User: An arginine sits just ahead of two acidic residues in a loop of the target, UPF0125 protein DZC52_14130 from Pseudomonadota. How does this antibody Fv meet it?

Target: MAAERIAIEVAAALPGRQVVVPLEVPRGTTLAQAVVLADLPAKLPGLEVDENRLGVFGTRRRPDEAVAEGDRVEVYRPLTADPKEVRRQLAELARARKGKG

Starting design: VH: EVQLQESGPSLVKPSQTLSLTCSVTGDSVTSGNWSWIRKFPGNKLEYMGYISSDGDTYYHPSLKSRISITRDTSKNQHYLQLSSVTTEDTATYYCANSLLEYWGEGTLVTVSA VL: DIVLTQSPATLSVTPGDSVSLSCRASQSVEKLLHWYQQKSHESPRLLIKYASTRESGIPSRFSGSGSGTDFTLSINSVETEDFGMYFCQQSLEQPYTFGGGTKLEIK

A model of the two together, with the target as the first chain:
Amino acid sequence: MAAERIAIEVAAALPGRQVVVPLEVPRGTTLAQAVVLADLPAKLPGLEVDENRLGVFGTRRRPDEAVAEGDRVEVYRPLTADPKEVRRQLAELARARKGKG
Amino acid sequence: EVQLQESGPSLVKPSQTLSLTCSVTGDSVTSGNWSWIRKFPGNKLEYMGYISSDGDTYYHPSLKSRISITRDTSKNQHYLQLSSVTTEDTATYYCANSLLEYWGEGTLVTVSA
Amino acid sequence: DIVLTQSPATLSVTPGDSVSLSCRASQSVEKLLHWYQQKSHESPRLLIKYASTRESGIPSRFSGSGSGTDFTLSINSVETEDFGMYFCQQSLEQPYTFGGGTKLEIK
């Protein structure tokens, strides 16, 4: 049987701290499952993961959607009404995608 | 609120095809994956497969030659077909969402001559 | 397929007792292990997802723990409405599999 595993990454950030976790997951793995497999609390203590605040490449996605080859699943913090905070959060995730900084 | 409801015949003869409908309200069959599960007499649960938001399917290997899961997006329904049934296919059939959070009420299908 | 083994098969208790139900996986499922309750004539009801996260609306007397291969569902102070079947289910890989169940019954 051809391998049914795909390569993805899961990214999350807190102010001044960020992580990108590469994973190989079975085809059909959902965003919610991928985030659990990344074990983010161990890698980024203090992060609050809400399966209703997930996305791919800056776009919110449902927790029950399947990931695709090459996706970066992103864990978002609670949004605020402050546009500067929203921009900062997205910039932090973009830096995490490119590496640790 | 997501709700699922199975419908179809409760009695099927051996060698025939079992056909069930899952009607979904509160969500779209084009969002997420939609699953079929069955419970045999004796409380054994078996995951049968799913249809994804893109229309791709997964089938349990033991059923792969006999199972088909399809959908009709205009009716917001998905369907299970299981061909060449035997008495061993007698079970309560459930549809569920991909994370198995929401289940239908289940429908008992008896396979009997 | 990943085999999930639940024990005990039957657990007889008096309301007010605290109990633990075991689920053991044949290989690691990480934390992708979920617990369901099924009462007579009802559909399965998700209680605990991802080993320890309580589903919305589930009473706090239900809790889950474990990772890898050994998992526990705990019920503090069993109430009369808790009697029924309990199943574990893994979602690490397809086919998803369920345990054989534990029947919680009144003593």

Expert: That arginine, R62, forms a salt bridge with HC D27, while the light chain covers a helix carrying Q33, V36 and L37. HC and LC mark the antibody's heavy and light chains, each numbered sequentially; unmarked residues are the target's. All structures and outcomes here are computed estimates that only experiments could confirm.

User: What does the first trial, HC D27F + HC S98D, do?

Expert: Predicted affinity falls sharply, and no reliable pose emerges. Phenylalanine cannot keep the R62 salt bridge, and HC S98, which hydrogen-bonded to the D64 backbone, becomes an acid likely to repel D64. Either swap could be responsible.

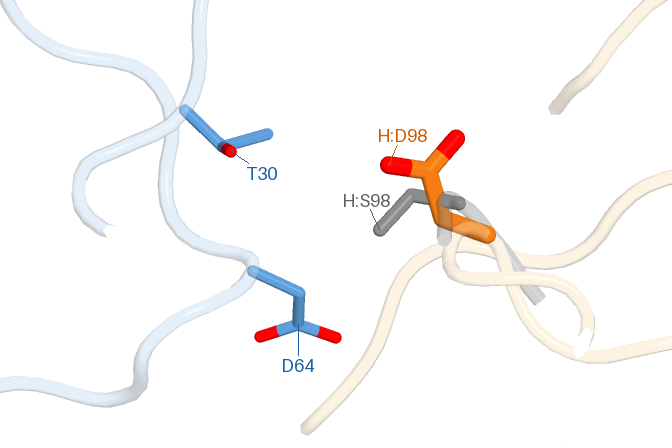
HC S98D near T30 and D64, with the old side chain gray, the new one orange and target residues blue. Each close-up shows one of several predicted models, with close polar atoms joined by dashes; some don't hold up in repeat predictions, and the text doesn't count them.

User: And LC L32F + LC L92I?

Expert: A large predicted loss, again without a trustworthy pose. LC L32 lay against Q33, V36 and L37, while LC L92 grazed P26 and L37. A bulky ring or a differently branched side chain may fit poorly there.

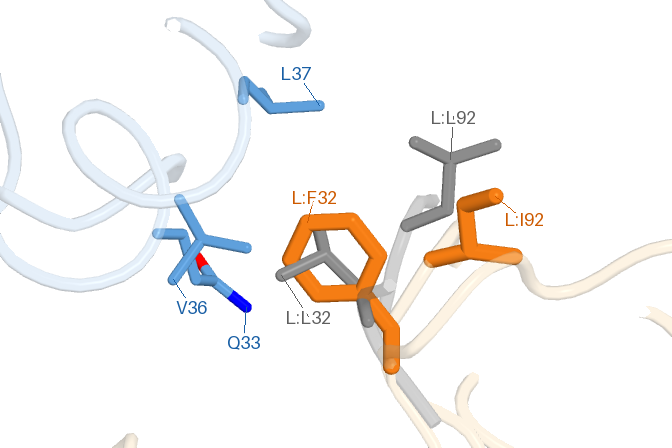
LC L32F + LC L92I beside Q33, V36 and L37.

User: How about HC N33R + LC Y50H?

Expert: The modelled interaction gets stronger, and this becomes the working design. In CDR-H1, asparagine only brushed G28 and D64; the longer arginine rests on G28 and hydrogen-bonds to its backbone. LC H50 covers V36 as tyrosine did. HC S98 and LC S91 lose hydrogen bonds, so the gain comes with trade-offs.

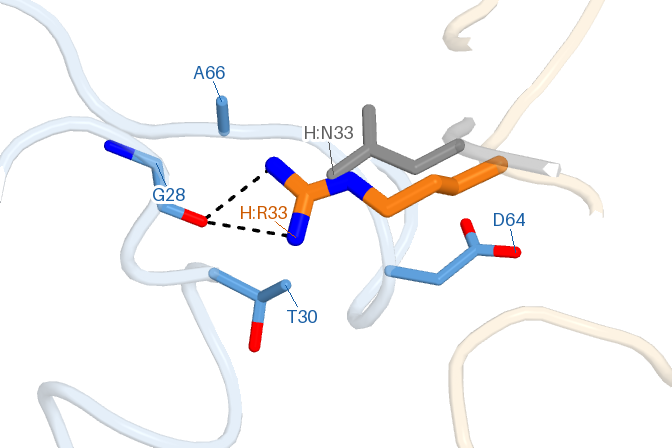
HC N33R among G28, T30, D64 and A66.

User: What about HC S31Q + HC R33N?

Expert: That scores below the working design. Glutamine adds a hydrogen bond to the R62 contact serine had, but asparagine gives up the hold on G28, which may matter more.

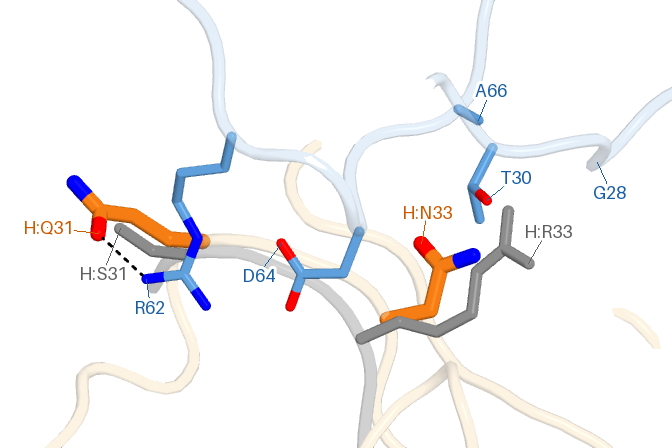
HC S31Q + HC R33N with G28, T30, R62, D64 and A66.

User: HC D27L + LC L32E?

Expert: The pair is predicted to be very harmful, leaving the pose uncertain. It removes the acid facing R62 and puts a charge where leucine met the greasy V36 and L37. Both are plausible causes.

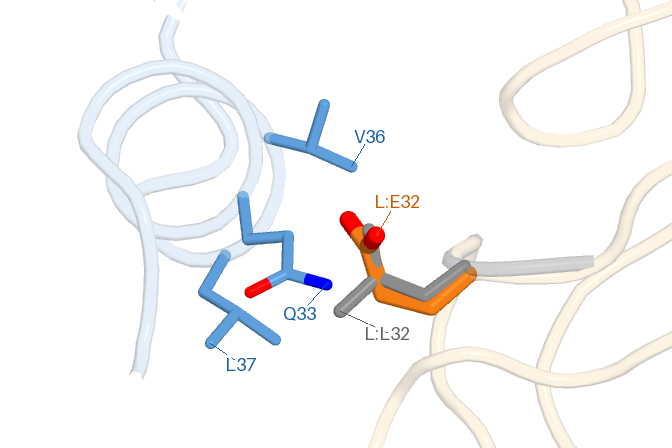
LC L32E near Q33, V36 and L37, with the variant overlaid on the earlier pose.

User: What happens with HC R33A + HC E101D?

Expert: Predicted affinity drops steeply. Alanine cannot reach G28 and only skims D64. In CDR-H3, the shorter acid still sits near E51, so that like-charge pairing remains.

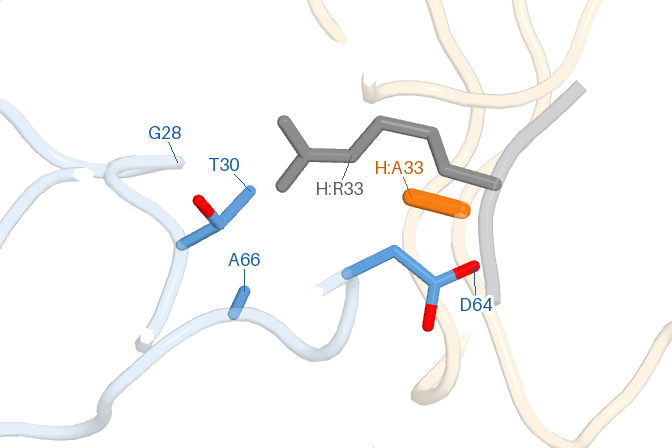
HC R33A with G28, T30, D64 and A66.

User: And HC G32Y + LC Y96N?

Expert: The modelled interaction gets weaker. HC Y32 leans on R62 and bonds to D64 through its backbone, where glycine hardly made contact, but HC D27 loses its salt bridge, perhaps crowded out. In CDR-L3, asparagine drops tyrosine's hydrogen bond to Q33.

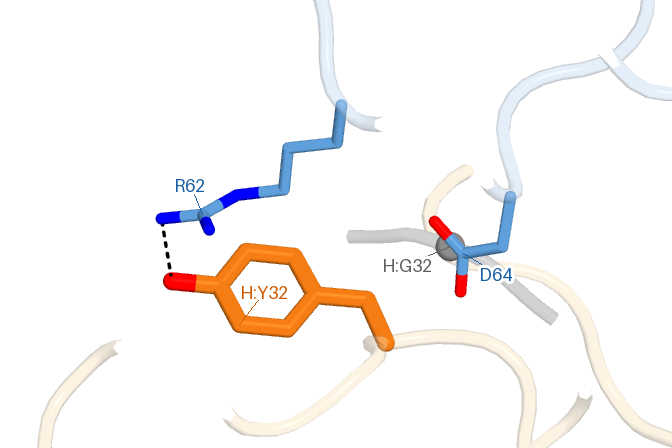
HC G32Y beside R62 and D64.

User: What does HC R33H do alone?

Expert: It gives a predicted loss. Histidine settles against A66 instead of bonding to G28. Being shorter and mostly neutral, it probably also complements this acidic region less well.

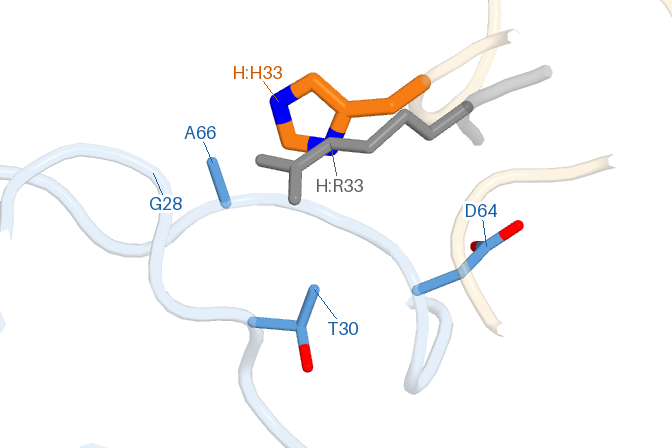
HC R33H among G28, T30, D64 and A66.

User: And HC R33Q?

Expert: Glutamine also scores below arginine. It only grazes G28, D64 and A66, and the hydrogen bonds regained by HC S98 and LC S91 do not compensate. Polarity alone seems insufficient here.

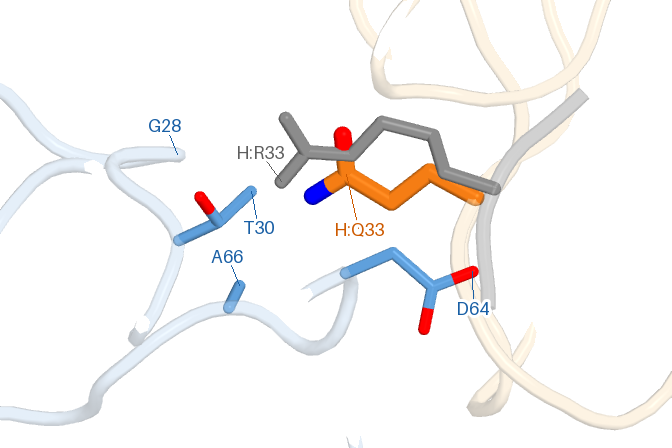
HC R33Q among G28, T30, D64 and A66.

User: What about HC Y50F, in CDR-H2?

Expert: It is predicted to be harmful. Tyrosine's faint contact with G28 disappears, and HC R33 stops resting on G28. The missing hydroxyl may have helped position that arginine.

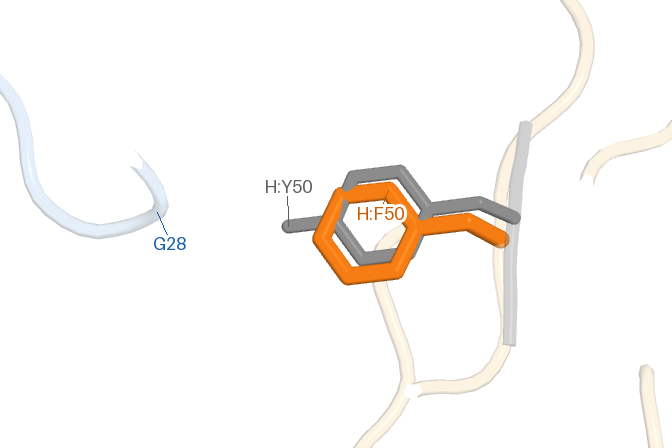
HC Y50F near G28.

User: HC R33H + LC E30M?

Expert: This scores far below the working design. Histidine does bond to the G28 backbone this time, and methionine touches L37 as glutamate did, so the contacts don't explain the drop. Comparison with HC R33H alone suggests that the CDR-L1 swap adds a cost.

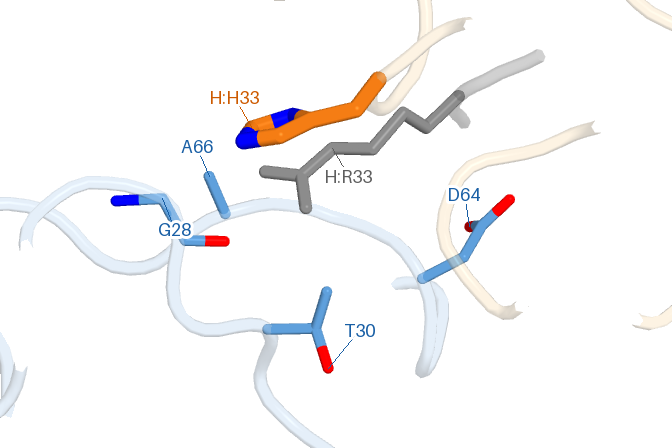
HC R33H with G28, T30, D64 and A66.

User: How does HC Y50S + HC L99V fare?

Expert: Predicted affinity falls. Serine loses tyrosine's light touch on G28. In CDR-H3, leucine lay across P63 and D64, whereas the shorter valine scarcely reaches D64.

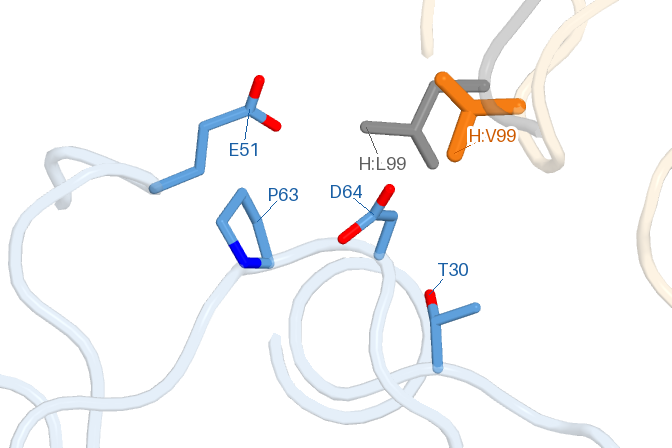
HC L99V with T30, E51, P63 and D64.

User: And HC L99V + LC L32V?

Expert: Another predicted loss. HC V99 again falls short, and LC V32 keeps Q33 but lets go of V36 and L37. LC S91 gains a hydrogen bond to Q33 as LC Y96 loses its own. Leucine's reach probably helps at both positions.

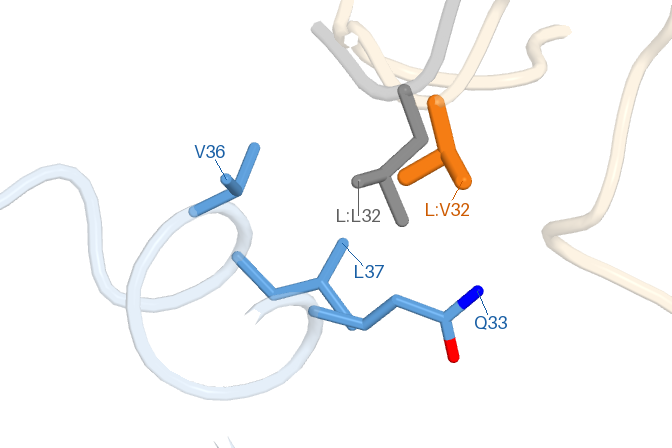
LC L32V beside Q33, V36 and L37.

User: What about HC S31E + LC S91D?

Expert: The pair is predicted to be helpful and joins the working design. Glutamate lies against R62 as serine did, now with a complementary charge. Aspartate keeps the backbone bond to Q33 and adds a side-chain one, although LC Y96 lets go of Q33. Neither swap can be credited alone.

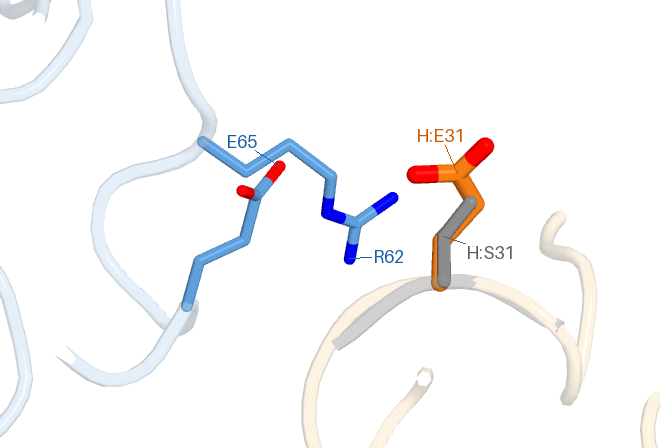
HC S31E near R62 and E65.

User: And HC S98G?

Expert: Predicted affinity rises, so this swap is kept. Serine now touched and hydrogen-bonded to D64, while glycine hardly meets it. However, HC R33 gains a backbone hydrogen bond and close contact with D64, and HC L99 settles on P63. Removing the side chain apparently makes room for its neighbours.

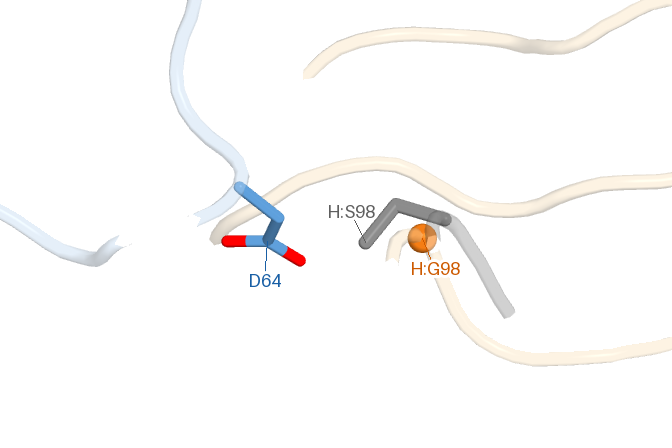
HC S98G beside D64.

User: Which design is best overall?

Expert: The one carrying HC S31E + HC N33R + HC S98G + LC Y50H + LC S91D, which scores far above the start. In its confidently modelled interface, HC E31 joins HC D27 in salt-bridging R62, and LC Y96 bonds to Q33 again.

Final design: VH: EVQLQESGPSLVKPSQTLSLTCSVTGDSVTEGRWSWIRKFPGNKLEYMGYISSDGDTYYHPSLKSRISITRDTSKNQHYLQLSSVTTEDTATYYCANGLLEYWGEGTLVTVSA VL: DIVLTQSPATLSVTPGDSVSLSCRASQSVEKLLHWYQQKSHESPRLLIKHASTRESGIPSRFSGSGSGTDFTLSINSVETEDFGMYFCQQDLEQPYTFGGGTKLEIK

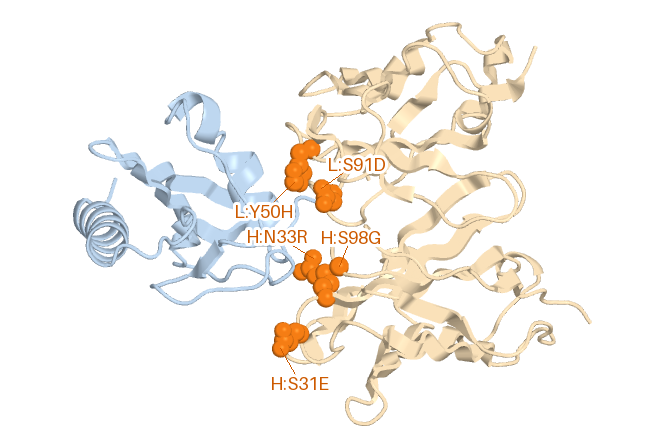
The final complex, with the target pale blue, the binder pale orange and the changed side chains as orange spheres.

User: So what does this target want from a binder?

Expert: The predictions favor acids at HC 27 and HC 31 around R62, arginine at HC 33 spanning G28 and D64, tyrosine at HC 50, and glycine at HC 98 beside a leucine at HC 99 covering P63 and D64. Along the helix, they favor leucine at LC 32 against V36 and L37, glutamate at LC 30, and hydrogen-bonding partners for Q33 at LC 91 and LC 96. LC K49 pairs with E51 but goes untested.

Single swaps argue against histidine or glutamine at HC 33 and phenylalanine at HC 50. Paired swaps warn, less certainly, against removing the HC 27 acid, adding bulk at HC 32, shortening HC L99, or making LC 32 larger, smaller or charged.